Residue replacements in a nanobody against a molybdenum-binding protein domain

The target was the N-terminal domain of a molybdenum-binding protein from Methanopyri: MECRVKVFLCADGRPVMGPGRYALLKAISEEGTVKGAAERLGWSYGYARRSIEALERAFGRKVVQTERGGPEGGRASLTDFGRKLVEEYERAMKEVREKGLKPIL

The starting nanobody, numbered sequentially along its chain, was: QVQLQESGGGLVQAGGSLRLSCAASGYSISSFDNAWYRQAPGKEREFVAAISTSGILEYADSVKGRFTISRDNAKNTVYLQMNSLKPEDTAVYYCAASRISRGQFRRYWGQGTQVTVSS

Structure prediction before any mutation:
Amino acid sequence: MECRVKVFLCADGRPVMGPGRYALLKAISEEGTVKGAAERLGWSYGYARRSIEALERAFGRKVVQTERGGPEGGRASLTDFGRKLVEEYERAMKEVREKGLKPIL
Amino acid sequence: QVQLQESGGGLVQAGGSLRLSCAASGYSISSFDNAWYRQAPGKEREFVAAISTSGILEYADSVKGRFTISRDNAKNTVYLQMNSLKPEDTAVYYCAASRISRGQFRRYWGQGTQVTVSS
């Protein structure tokens, strides 16, 4: 039997970004659209949008920036703050693994 | 440890300009993300502008092209230049310093400075 751990980034002591929201931001950075990221995760577009909005409310900062696109829709990328969230989450996962624990993704 | 004090607020006519200052003590501003927020009566505090440790700028859509955030590391001071002011810019303006470390987002606030834009 093996213990697994769930990693959260916190704002003001409250957990706000766990594995699911981390996966969403990572997918956005790789896919270049919120729709594509949601599809990769098996999420509805609406759920992905609400997840982004919840992060932005919790931190009071934009995490994803969007640009209007042509016929194929808009593009999305992480803001500088959003990239810092992803980097910090990955650093935390690395630390957990270095202690011999297994993070849930 | 981190202390922030805003100044430069006041009453200004629509179309006018103000420059807010945020003097920091206890830490170097270059080690933090620095931001301005504002709160109008009866509304939630909202983001205005930020400058990251690497110098990347972010603005709320409502202020893009009118407001400029900057910093002077030698004076340990963050600025908000506000041009083309509108009555809807009336609010208490707060500076903030933040960092993400060890899984925590921490943010420190100033006490705020009132900006009033008359029509």

Every structure and every effect on binding described here came from computation rather than experiment.

Round 1 tried S54N+Q104N+F105L, which was predicted to stabilize the complex and became the incumbent. In the binder's CDR3 loop, Q104 had only grazed the target, whereas the shorter N104 packed against target C10 and hydrogen-bonded to the backbone of D12 and G13. Binder L105 kept the phenylalanine's hydrophobic contact with target F59 and F81 and its backbone bond to C10, gave up A11, and added a backbone bond to D12. Nearby, binder R107 gained bonds to target D12 and A58, while binder I100 lost its packing on target K84 and L85. Position 54, in CDR2, still only brushed target D80. Smaller side chains may have let CDR3 lie closer along the target's strand, though no single replacement could be credited.

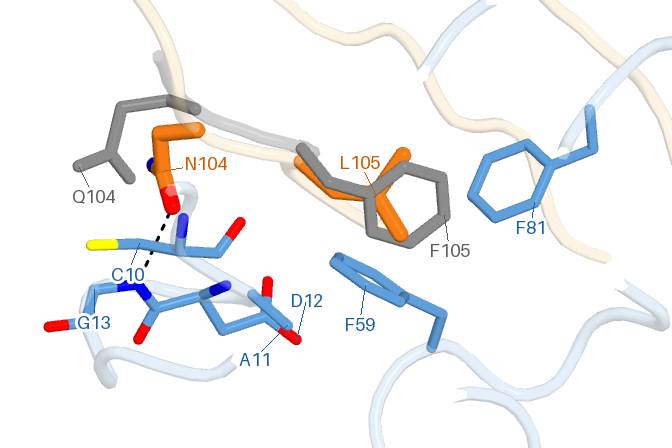
F105L and Q104N, with old side chains in gray and new ones in orange, beside target C10, A11, D12, G13, F59 and F81 in blue. Throughout, dashed lines are the polar contacts of just the one model drawn; the discussion ignores those that don't recur across predictions.

In round 2, E58H+R106Y was expected to hurt badly and was discarded. Binder E58, in CDR2, had formed a salt bridge with target R61, while binder R106 had scarcely reached target D12. The variant could not be placed reliably on the target, so its contacts were unknown. A mostly neutral histidine would be a poor substitute for a carboxylate facing an arginine.

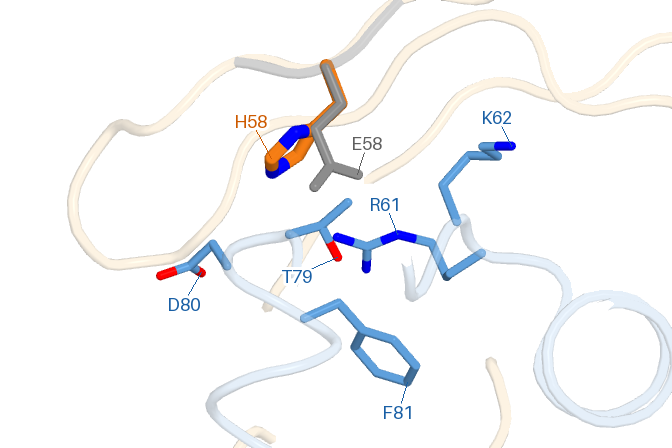
E58H laid onto the earlier design's pose, near target R61, K62, T79, D80 and F81.

For round 3, A50Y+N54K+L105T, the predicted effect was strongly negative, and the incumbent stayed. No dependable bound arrangement emerged. Binder L105 had rested on target F59 and F81, an aromatic patch that a small, polar threonine would probably cover less well. In CDR2, A50 and N54 had lightly touched target R61 and D80, respectively, so added bulk or charge there could also have mattered.

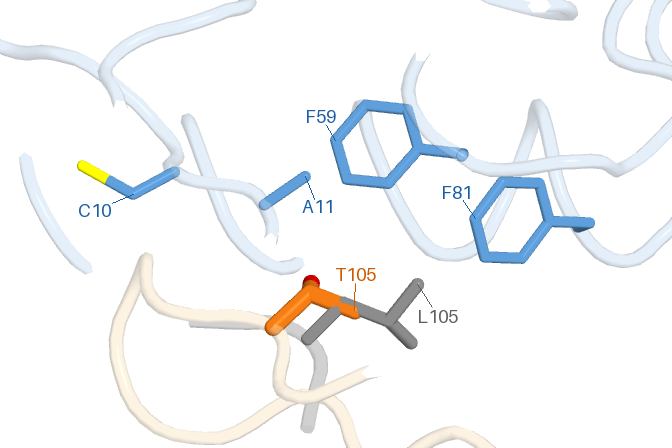
L105T with target C10, A11, F59 and F81.

Round 4 introduced I100L+S101D, which was expected to help and was carried forward. In the incumbent's CDR3, I100 had packed against target E88; L100 lay against K84 and L85 on the same helix. Leucine branches farther from the backbone than isoleucine, which may have suited this surface better. Binder position 101 made only glancing contact with target E88 before and after, so the contacts pointed toward the leucine without isolating its effect.

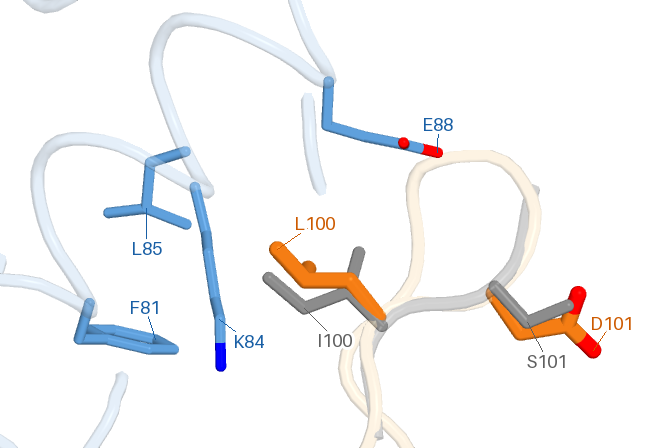
I100L and S101D with target F81, K84, L85 and E88.

Round 5, D33I+R106K, was predicted to destabilize the complex severely and was dropped. The incumbent's D33, in CDR1, formed salt bridges with target R61 and K84, which isoleucine cannot do. The variant gave no trustworthy pose, but losing that charge seemed a likelier cause than the conservative change at binder 106, on the fringe of target D12.

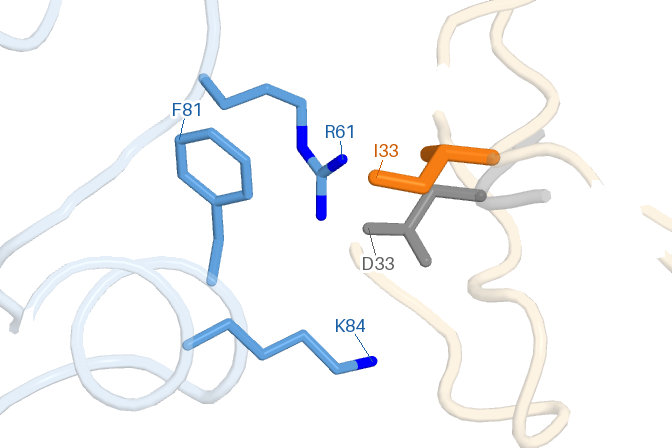
D33I with target R61, F81 and K84.

In round 6, I56T+G103S had a negative predicted effect and was not kept. Binder S103 preserved the glycine's backbone bonds to target C10 and E88, and added packing on L9 and a further hydrogen bond to E88. In CDR2, T56 lay against target D80 as isoleucine had. Elsewhere, binder N54 gained a hydrogen bond to target D80, and binder L100 lost its packing on target K84. With more contacts gained than lost, these changes did not readily explain the result.

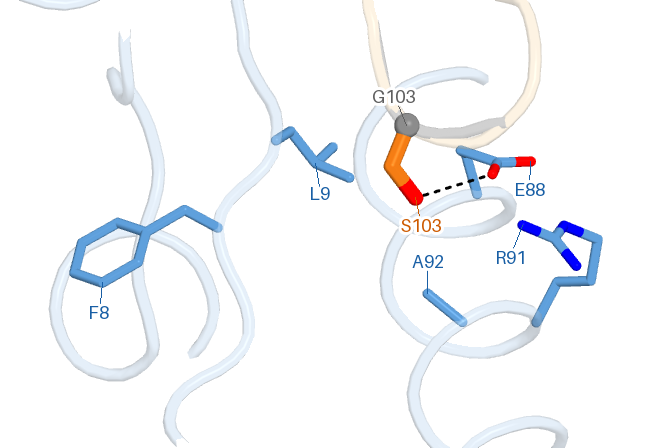
G103S with target F8, L9, E88, R91 and A92.

Round 7 tested D33Y+D101Y, which was expected to hurt greatly, leaving the incumbent in place. No reliable complex was obtained. Tyrosine at binder 33 put a large neutral ring in place of the acid that had paired with target R61 and K84, whereas binder D101 had hardly touched target E88. Together with round 5, this suggested that the basic patch needed its negative partner.

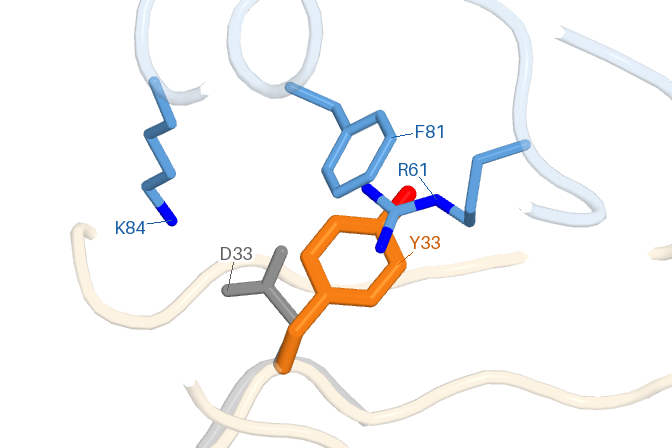
D33Y laid onto the earlier design's pose, near target R61, F81 and K84.

In round 8, G103L+R106E was predicted to destabilize the complex and was set aside. Binder L103 retained the backbone bonds and packed against target V7, L9, E88 and A92. However, binder E106 made no lasting contact, and binder R107 lost its backbone bond to target D12. The new glutamate may have been repelled by that aspartate. Alternatively, as round 6 also allowed, a side chain at 103 may have strained a loop suited to glycine.

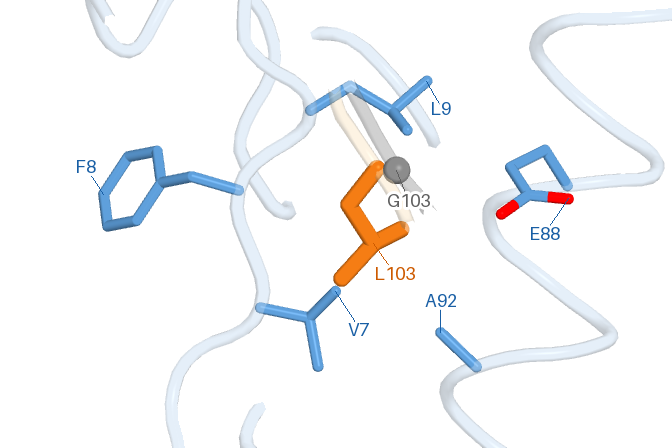
G103L with target V7, F8, L9, E88 and A92.

For round 9, D101R+R107T, the predicted effect was positive, and this design became the incumbent. Binder R107 had packed on and formed a salt bridge with target D12, and hydrogen-bonded to the backbone of A58 and F59. Threonine kept only the bond from its own backbone to target D12, but neighboring binder R106 took over the salt bridge. Binder R101, like the aspartate before it, merely skimmed target E88, although a positive charge should be more comfortable near that acid. Either change could have supplied the gain.

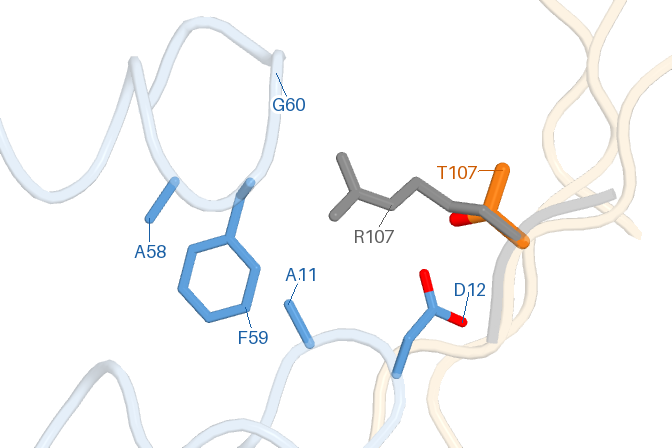
R107T with target A11, D12, A58, F59 and G60.

Round 10, S30T+F32R, had an essentially neutral predicted effect and was not adopted. Neither CDR1 position held a steady contact with the target before or after. Elsewhere, binder D33 and F47 gained packing on target R61 and K62, respectively, while binder R106 lost its salt bridge to target D12. Those shifts may have offset each other or simply mattered little.

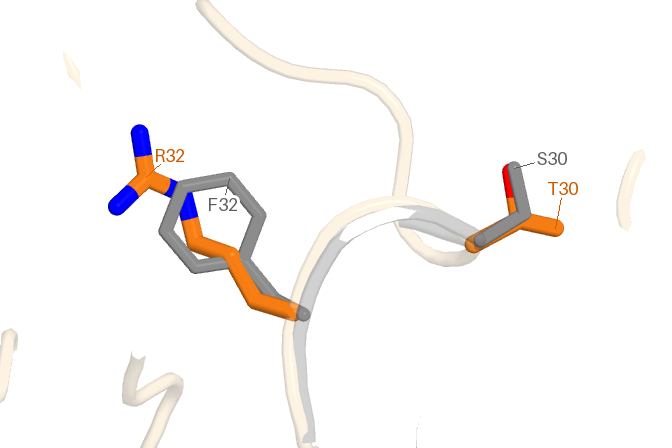
S30T and F32R, with no target residue close enough to be drawn.

Round 11 brought E58W+L100H, which was predicted to destabilize the complex sharply and was rejected. Tryptophan removed the charge that had paired binder E58 with target R61, and histidine put a polar ring where binder L100 had lain across target K84, L85 and E88. With no credible pose and both sites altered, the blame could not be divided.

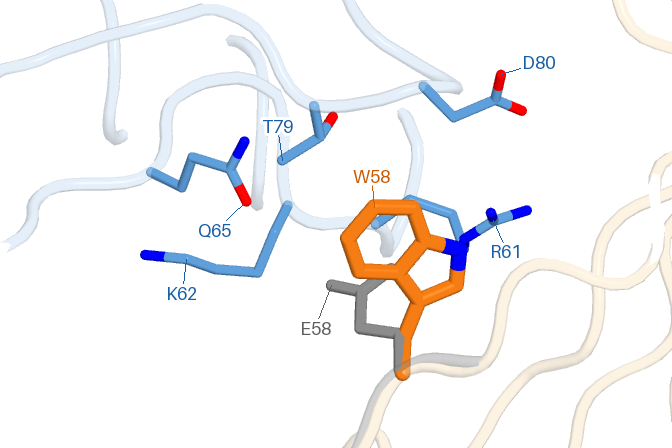
E58W laid onto the earlier design's pose, near target R61, K62, Q65, T79 and D80.

In round 12, E58D+L100E was expected to hurt severely, and the incumbent held. The binder's placement was again uncertain. Aspartate kept the charge at binder 58 but might have been too short to reach target R61. Glutamate at binder 100 replaced hydrophobic packing with an acid near target L85 and E88. That alone could have been costly, so whether aspartate could serve at 58 remained open.

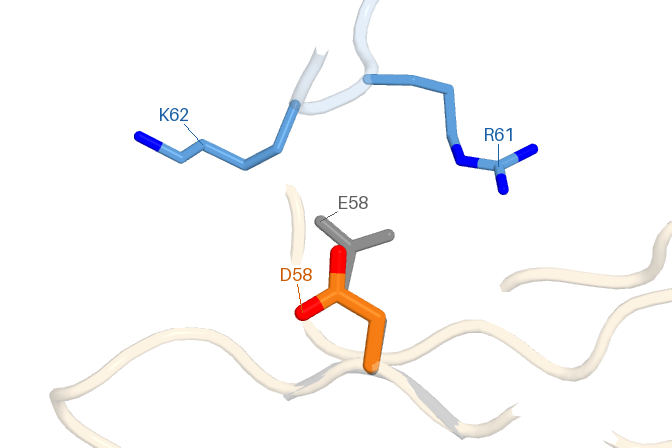
E58D laid onto the earlier design's pose, near target R61 and K62.

Round 13 combined A50Y+N104T+L105W, with a strongly negative predicted effect, and went no further. No convincing pose was found. Threonine might not have reproduced the hydrogen bonds from binder N104 to target D12 and G13, and tryptophan might have been too large for the leucine's place against target F59 and F81. A50Y, close to target R61, had also been present in round 3, making it a possible cause of both results.

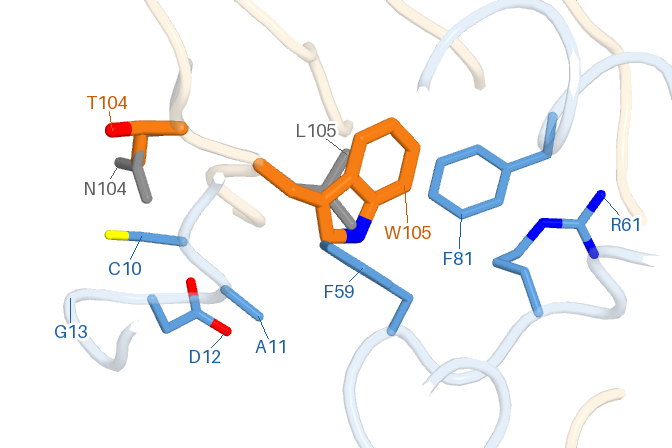
L105W and N104T with target C10, A11, D12, G13, F59, R61 and F81.

In round 14, I29V+F32R+S52G was expected neither to help nor to hurt, so the incumbent remained. Binder positions 29 and 32 still had no stable target contact. In CDR2, S52 had grazed target D80 and K84, and glycine grazed only K84. New contacts from binder D33, F47 and N54 brought no clear benefit, and the serine's hydroxyl appeared dispensable.

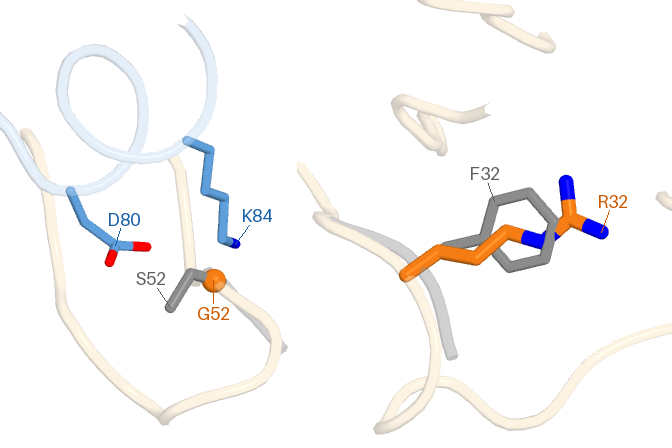
S52G and F32R with target D80 and K84.

Round 15, S28T+S30T, was predicted to leave the complex about as stable as before and was not retained. Each replacement added a methyl group to a CDR1 residue that made no persistent contact in either form, which probably explained the indifference.

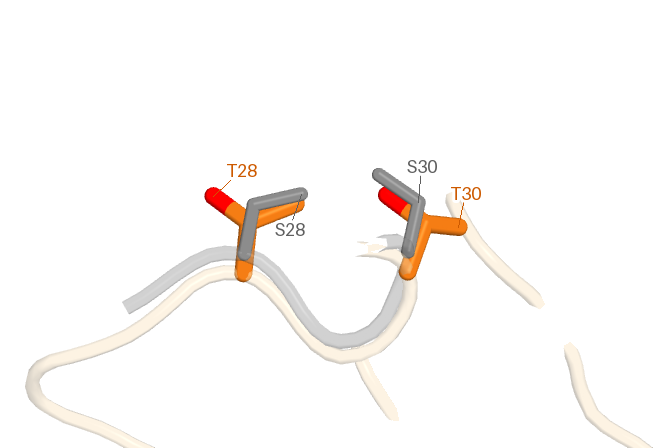
S28T and S30T, with no target residue near enough to be drawn.

For round 16, S28T+S30T+R102G, the predicted effect was negligible, and the incumbent stood. The CDR1 threonines again did not engage the target. Binder R102 had hydrogen-bonded to target E88 through its backbone, and glycine did the same. A backbone bond needs no particular side chain, which likely explained why even a large, charged one could be removed.

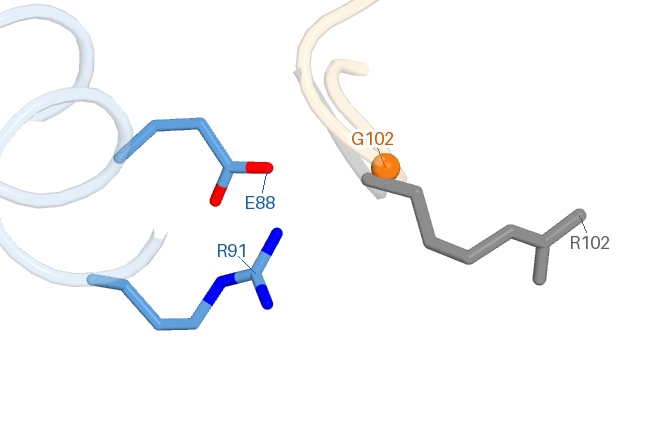
R102G with target E88 and R91.

Round 17 tried S30T+R102G, which was expected to make little difference and was not carried forward. Binder G102 again kept the backbone bond to target E88, binder T30 had no steady contact, and binder D33 gained packing on target R61. This supported the inference that the arginine side chain at 102 contributed little.

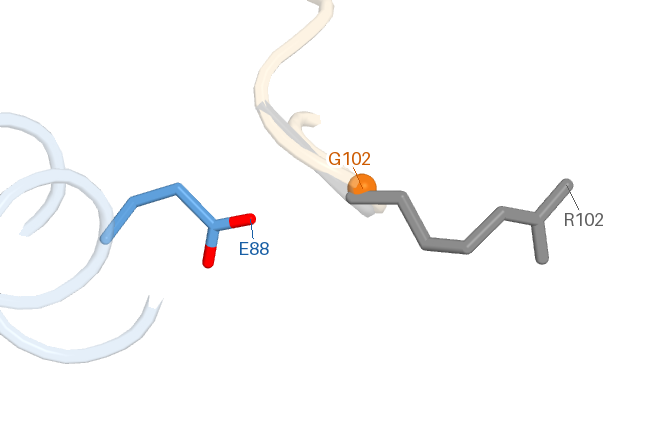
R102G with target E88.

In round 18, L100F+N104P was predicted to destabilize the complex greatly and was discarded. The variant had no reliable binding geometry. Phenylalanine is hydrophobic but may have been too bulky where binder L100 met target K84, L85 and E88. Proline lacks the amide side chain with which binder N104 had bonded to target D12 and G13, and could have distorted the backbone running beside target C10.

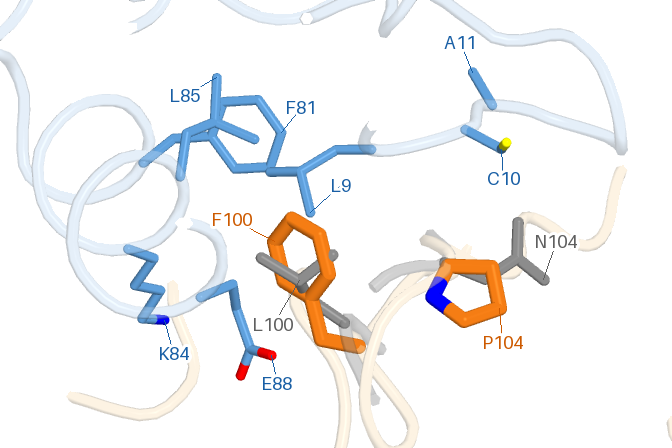
L100F and N104P with target L9, C10, A11, F81, K84, L85 and E88.

The best design was the incumbent from round 9, which carried S54N+I100L+S101R+Q104N+F105L+R107T relative to the start. It was predicted to form a far more stable complex than the starting nanobody, and its interface was modelled with confidence.

Its sequence was: QVQLQESGGGLVQAGGSLRLSCAASGYSISSFDNAWYRQAPGKEREFVAAISTNGILEYADSVKGRFTISRDNAKNTVYLQMNSLKPEDTAVYYCAASRLRRGNLRTYWGQGTQVTVSS

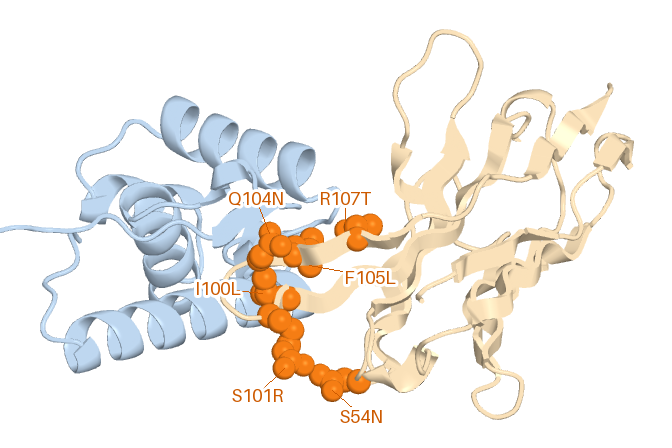
The whole final complex, with the target in pale blue, the binder in pale orange and the side chains that differ from the start as orange spheres.

The predictions favored a binder whose CDR3 ran along the target's strand and adjoining loop, with backbone bonds from binder G103 and L105 to target C10 and from binder L105 to target D12. The preferred side chains were glycine at 103, a short amide at 104 for the backbone of target D12 and G13, and medium-sized hydrophobes on either side: leucine at 105 against target F59 and F81, and leucine at 100 against the helix bearing target K84, L85 and E88. An arginine at binder 106 or 107 supplied a partner for target D12.

They also favored acids facing the target's basic patch, with binder D33 pairing with target R61 and K84, and binder E58 with target R61. Around these, binder Y37, F47, T53 and I56 met target G60, R61, K84 and D80, respectively, though none was tested alone. Binder positions 28, 29, 30, 32, 52 and 102 tolerated the replacements tried. Because replacements always came in groups, the warnings remained inferences, but the predictions argued against removing either acid, adding bulk at binder 50 or 103, placing proline at 104, or exchanging the leucines at 100 and 105 for polar or large aromatic side chains.